Sequence changes in a minibinder against a bacterial DUF433 domain-containing protein

The target was a bacterial DUF433 domain-containing protein, with the sequence: MVSEATYPHVTINSKGRPCIDGTRHRVIDIAADHVAHGYSAAQIVEHYPDLTPAQVHAALAYYYDHQDAMDADLMASYSASEHLRGQHTLHPKLAAARQTD

The starting minibinder was: HITKREIAKVLKDLGYSLSTLKIIQNGLFDMYLNGEIDDEENIEGLKEAKKIIAKVLKKLGIDDYPDPEDMSISAVLYYINFLVEVVIKVSQQ

In silico complex, binder last:
């Protein structure tokens, strides 16, 4: 069984989601930072001070071993975010900040 | 004129890390996309998200906004998405 044997630091939580064992951080969050936002593993460790480099690399390894399913989930999140953009506005002062750079 | 750096600094001063914001964001996505509105961790995350939005707006001197307690889940998620985007953009500069 995959859940029995396979990944130090990674476990399946009660909702069936891969997460870093002993934390609330899901593998897909680490994957999104790396793949969608361009963070290196070192940059991820800087932003998640409760994680070790071993935990981050284990999450990325799990992601690439399960990439098709996890990419579908990332795409669903991206699509939901695009849909929200059509339904909501930010306060004008916040919207102006988004426009800079 | 409010900048991304100012927003990111407000979040840091309030003690909200990228990791915390992402956990909240993910719970809001679960509620919005998958209908997981009865999950207690997601409900607590929604309450915290509303507090974050209120604190950020107050710290920025924005006083003409809708009460975050009256915001829909999708509106709260949109604001949290914006805050996460800002933190990421600032960290990449």
């Amino acid at each position: 069984m995959v859940s029995e044997a396979t990944y130090p630091h990674v476990t399946i939580n009660s909702k069936g989601r891969p997460c870093i064992d002993g934390t609330r951080h899901r593998v897909i969050d680490i994957a999104a930072d790396h793949v969608a936002h361009g963070y290196s593993a070192a940059q991820i460790v800087e932003h998640y001070p409760d994680l070790t480099p071993a935990q981050v690399h284990a999450a990325l390894a799990y992601y690439y071993d399960h990439q098709d399913a996890m990419d579908a989930d990332l795409m669903a999140s991206y699509s939901a975010s695009e849909h929200l953009r059509g339904q909501h506005t930010l306060h004008p002062k916040l919207a102006a900040a988004r426009q800079t750079d | 004129h409010i900048t991304k750096r100012e927003i990111a600094k407000v979040l840091k001063d309030l003690g909200y890390s990228l990791s915390t914001l992402k956990i909240i964001q993910n719970g809001l996505f679960d509620m919005y996309l998958n209908g997981e509105i009865d999950d207690e961790e997601n409900i607590e995350g929604l309450k915290e998200a509303k507090k974050i939005i209120a604190k950020v707006l107050k710290k920025l001197g924005i006083d003409d906004y809708p009460d975050p307690e009256d915001m829909s889940i999708s509106a709260v998620l949109y604001y949290i998405n914006f805050l996460v985007e800002v933190v990421i953009k600032v960290s990449q500069q």

All structures and binding outcomes here were computed, not measured.

In this model, K4L/Y78F appeared to leave the binder better at binding the target. Binder Lys4 had hydrogen-bonded to the backbone of target Ala97, Arg98 and Thr100, whereas Leu4 rested against target Ala97 and Asp101. Binder Phe78 kept the tyrosine's packing against target Leu84, Arg85 and His88 to Leu90 but, lacking the hydroxyl, lost a hydrogen bond to Arg98. These polar contacts thus seemed dispensable, although neither change could be credited alone. This design became the parent.

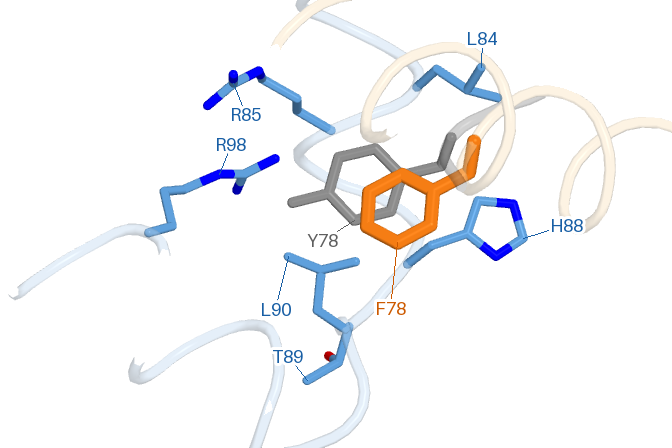
Y78F is shown with target Leu84, Arg85, His88 and Arg98, with the old side chain gray, the new one orange and target residues blue. Here and below, any dashes link polar atoms that lie close in one sampled model; a bond that most other predictions lack is treated as absent in the text.

S19G probably left the modelled binder holding the target more tightly. Binder Ser19 had hydrogen-bonded to target His25 and Asp50 and touched Tyr48. Gly19 instead formed a backbone-to-backbone hydrogen bond with target His47, and binder Ser17 gained contact with target Pro49. Removing the side chain may have let the binder's second helix sit closer. The change was carried forward.

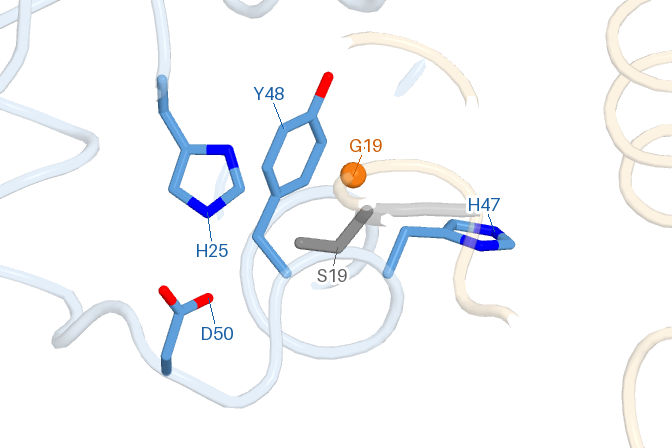
S19G is shown with target His25, His47, Tyr48 and Asp50.

Bearing K22S/N34D, the binder was predicted to bind less strongly, and the parent was retained. Binder Lys22 had formed a salt bridge with target Asp33 and a hydrogen bond to the backbone of Asp29, and the short serine kept neither. Binder Asp34 gained a salt bridge with target Arg17, which apparently did not compensate.

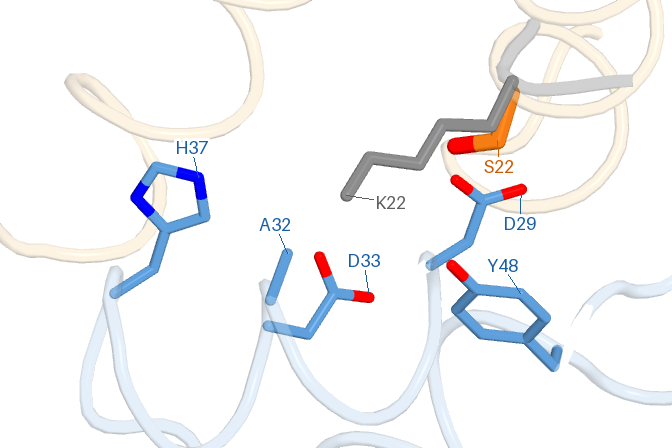
K22S is shown with target Asp29, Asp33 and Tyr48.

Incorporating L18R/F29Y reduced predicted affinity. Binder Leu18 had lain against target His47, and Arg18 added a salt bridge with target Asp33 and hydrogen bonds to Tyr39 and His47. The ring at binder position 29 moved from target Ser81 to Leu84. Binder Gly19 and Lys22 lost their hydrogen bonds to the target backbone, perhaps outweighing the gains. Both changes were dropped.

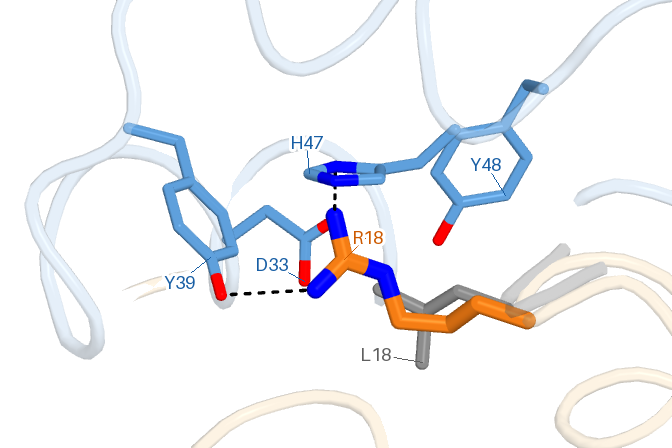
L18R is shown with target Asp33, Tyr39 and His47.

In the model, N26D/Q93R appeared to make binding far worse. Binder Asn26 had hydrogen-bonded to target Asp29. The new aspartate paired with target Arg26 but brought a like charge close to Asp29, and this repulsion may have driven the accompanying shift in pose. Binder Gln93 had only grazed target Asp101, and its replacement found no lasting partner. The parent stood.

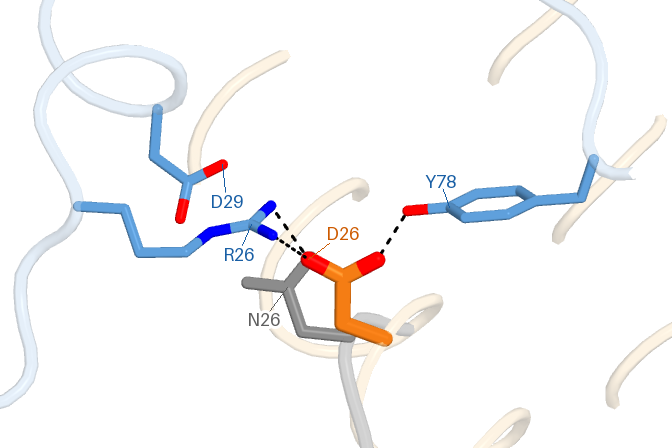
N26D is shown with target Arg26, Asp29 and Tyr78.

I62L/K89Q probably left the modelled binding about as tight as before. Binder Leu62 met target His91, Lys93 and Leu94 as isoleucine had, suggesting that either aliphatic side chain suited this patch. Binder Gln89 gave up the lysine's hydrogen bond to the backbone of target Asp101. Neither change was kept.

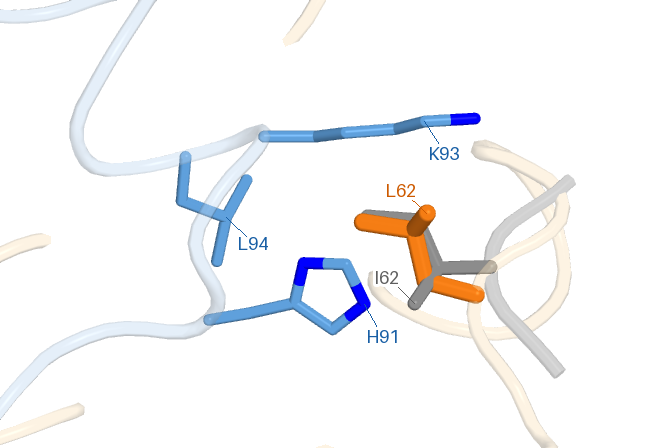
I62L is shown with target His91, Lys93 and Leu94.

Bearing I37F, the binder had essentially unchanged predicted binding strength. Neither side chain at this binder loop position engaged the target consistently, and the loss of contact between binder His1 and target Thr100 carried no evident cost. The parent was retained.

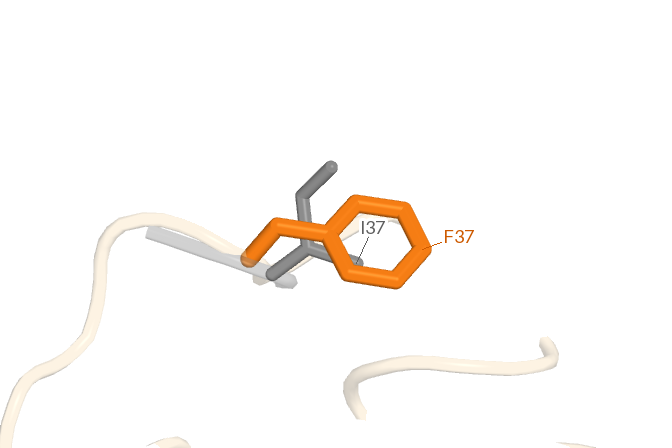
I37F is shown with no target residue near enough to draw.

Incorporating L18V/K22F lowered the computed affinity. Binder Phe22 lay against target Ile28, Asp29, Ala32 and Leu74 but could not reproduce the lysine's salt bridge to Asp33. Binder Val18 left target His47 for Ala32, Ala36 and His37, and binder Gly19 also lost its bond to His47. The added nonpolar contact seemed a poor exchange, and the design was set aside.

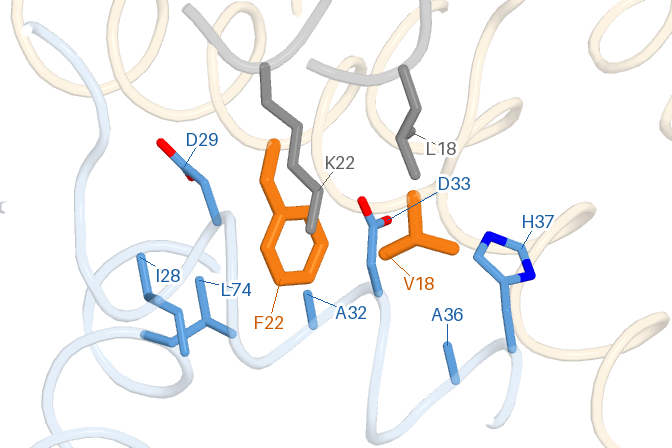
K22F and L18V are shown with target Ile28, Asp29, Ala32, Asp33, Ala36 and His37.

In this model, L18A/F82L appeared to leave the binder worse at binding. Binder Ala18 still touched target His47. Binder Phe82 had spanned target Leu90, Leu94 and Arg98, but the smaller leucine no longer reached Arg98, and binder Tyr79 lost its hydrogen bond to the backbone of target His91. Poorer filling of this patch was a plausible cause. Neither change was adopted.

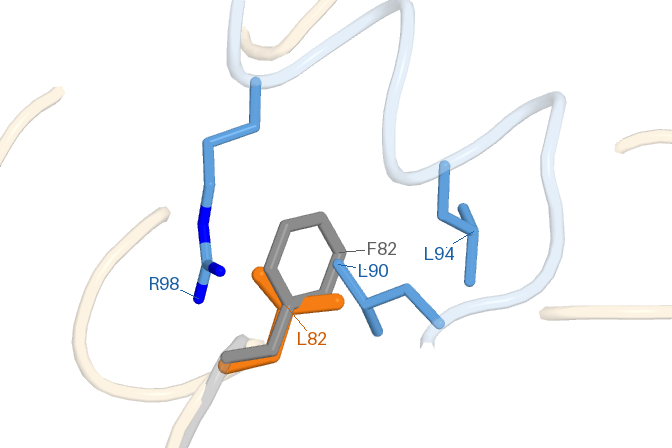
F82L is shown with target Leu90, Leu94 and Arg98.

L33A/L60F probably left the binder holding on about as tightly in the prediction. Both leucines had been peripheral in the parent. Binder Ala33 lost a faint contact with target Ala80, while binder Phe60 brushed target Lys93 in place of Leu94. The parent remained in place.

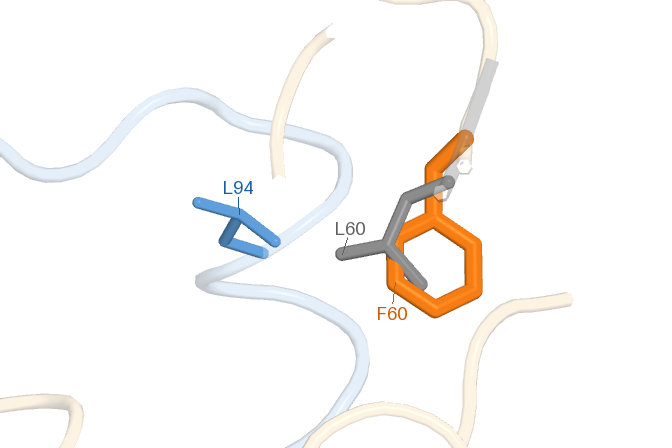
L60F is shown with target Leu94.

Bearing E85Y/Q92V, the binder was predicted to bind far less strongly. Binder Glu85 had formed salt bridges with target Arg85 and Arg98, whereas the uncharged tyrosine only leaned on target Tyr78 and Arg98. Binder Val92 could not make the glutamine's hydrogen bond to the backbone of target His37. The binder shifted on the target, possibly because its fourth helix had lost both polar anchors. The changes were discarded.

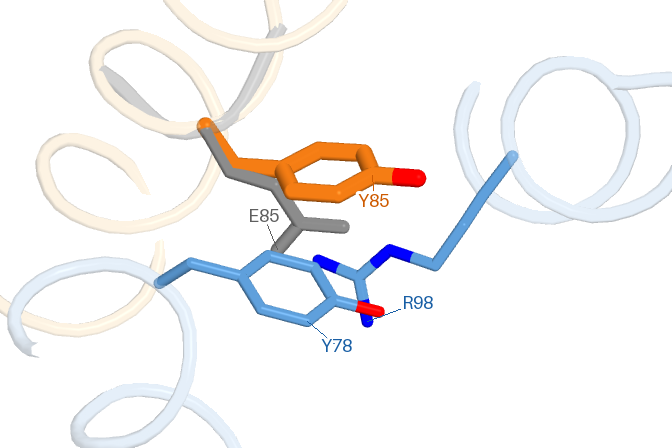
E85Y is shown with target Tyr78 and Arg98, with the old binder superimposed on the new pose.

Incorporating N26S/Y65G boosted predicted affinity. Binder Ser26 preserved the asparagine's packing against target Arg26 and hydrogen bond to Asp29, and binder position 65 still only skimmed target His91, so the local contacts did not explain the gain. Elsewhere, binder Glu36 switched its salt bridge from target Lys15 to Arg17, and binder Asn42 gained a hydrogen bond to target Lys15. This design became the parent.

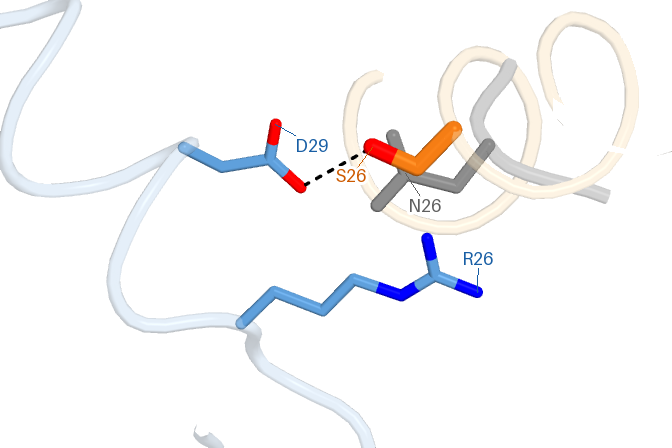
N26S is shown with target Arg26 and Asp29.

In the model, I7F/L18Y appeared to weaken binding. Binder Phe7 kept the isoleucine's contact with target Leu94 and added Ala97, while binder Tyr18 stayed on target His47 and hydrogen-bonded to Asp33. As in the design containing L18R, binder Gly19 and Lys22 lost their bonds to the target backbone, suggesting that bulk at position 18 unsettled the helix. The parent was kept.

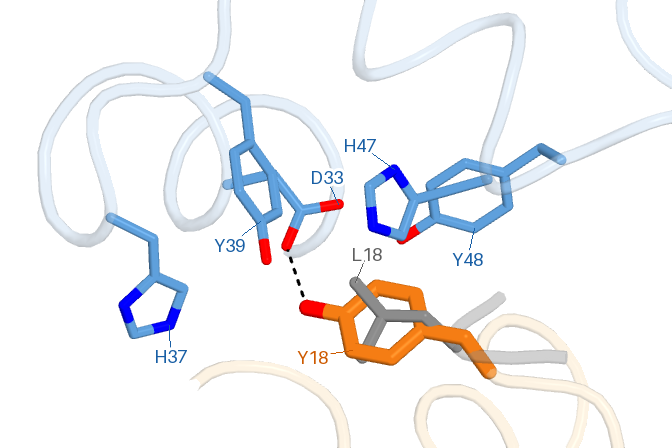
L18Y is shown with target Asp33, His47 and Tyr48.

E36R/F78Y probably left the modelled binder holding the target less tightly. Reversing the charge of binder Glu36 removed its salt bridge with target Arg17, and binder Asp30 lost its pairing with target Arg26. Binder Tyr78 regained the hydrogen bond to target Arg98, which apparently did not offset these losses. Neither change was carried forward.

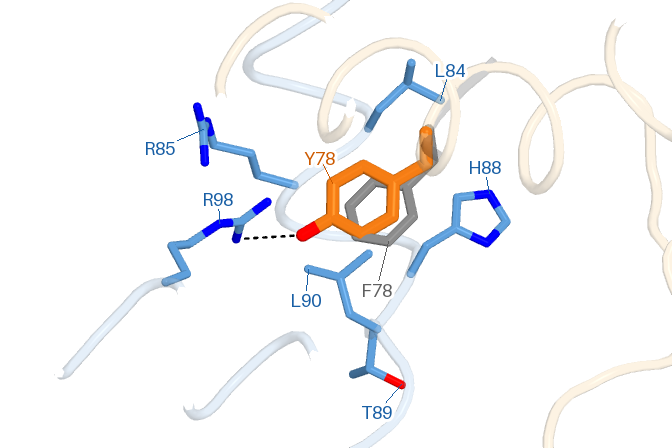
F78Y is shown with target Leu84, Arg85, His88 and Arg98.

Bearing H1N, the binder was expected to bind with about the same strength. Binder His1 had touched and hydrogen-bonded to target Thr100, while the asparagine made no persistent contact. This interaction between chain ends therefore seemed to contribute little. The parent stood.

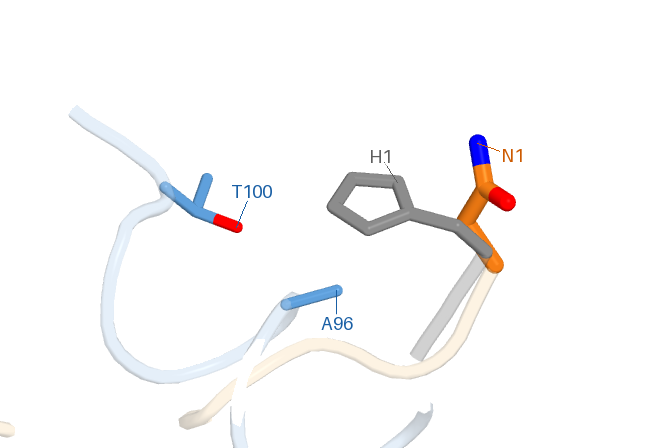
H1N is shown with target Ala96 and Thr100.

Incorporating I23H reduced the computed affinity. Binder Ile23 had nestled against target Arg24 and His25. Histidine gained a hydrogen bond to the backbone of Arg24 but lost the packing against His25, implying that a branched nonpolar side chain fitted this surface better. The change was dropped.

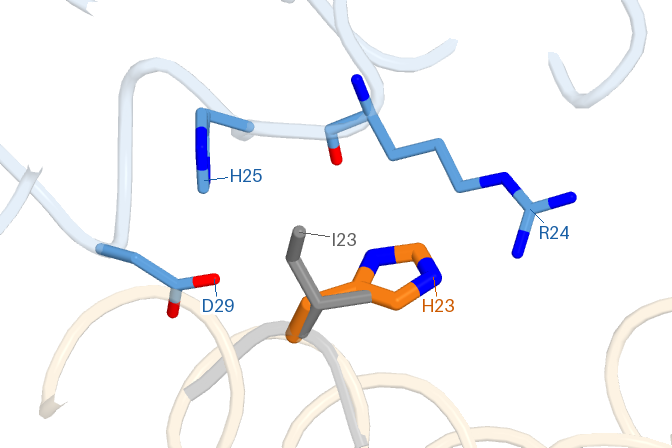
I23H is shown with target Arg24, His25 and Asp29.

The best design overall carried K4L/S19G/N26S/Y65G/Y78F and was predicted to bind far better than the starting binder, with a confidently modelled interface. Its sequence was: HITLREIAKVLKDLGYSLGTLKIIQSGLFDMYLNGEIDDEENIEGLKEAKKIIAKVLKKLGIDDGPDPEDMSISAVLFYINFLVEVVIKVSQQ

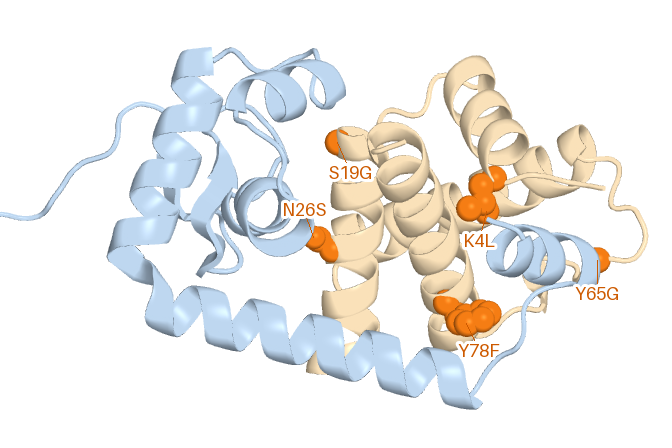
The whole final complex is shown with the target pale blue, the binder pale orange and side chains differing from the start as orange spheres.

The predictions favored a binder whose second helix carried Gly19 against the backbone of target His47 and nonpolar Ile23 against target Arg24 and His25, both supported by single changes. Paired changes suggested, less directly, a medium-sized leucine at binder position 18, a long positive side chain at 22 for target Asp33, and a small, neutral hydrogen-bonding residue at 26 for target Asp29. Acidic binder residues at 30, 36, 39 and 41 complemented target Lys15, Arg17, Arg24 and Arg26.

On the binder's fourth helix, the favored design placed aromatic rings at 78, 79 and 82 against the target surface around Leu84, Leu90 and Leu94, with aliphatic loop residue 62 alongside. Binder Glu85 paired with target Arg85 and Arg98, and binder Gln92 hydrogen-bonded to the backbone of target His37. The predictions argued against an acid at binder position 26, against removing the charges of binder Lys22, Glu36 or Glu85, and against adding side-chain hydrogen bonds at the expense of existing packing or backbone contacts.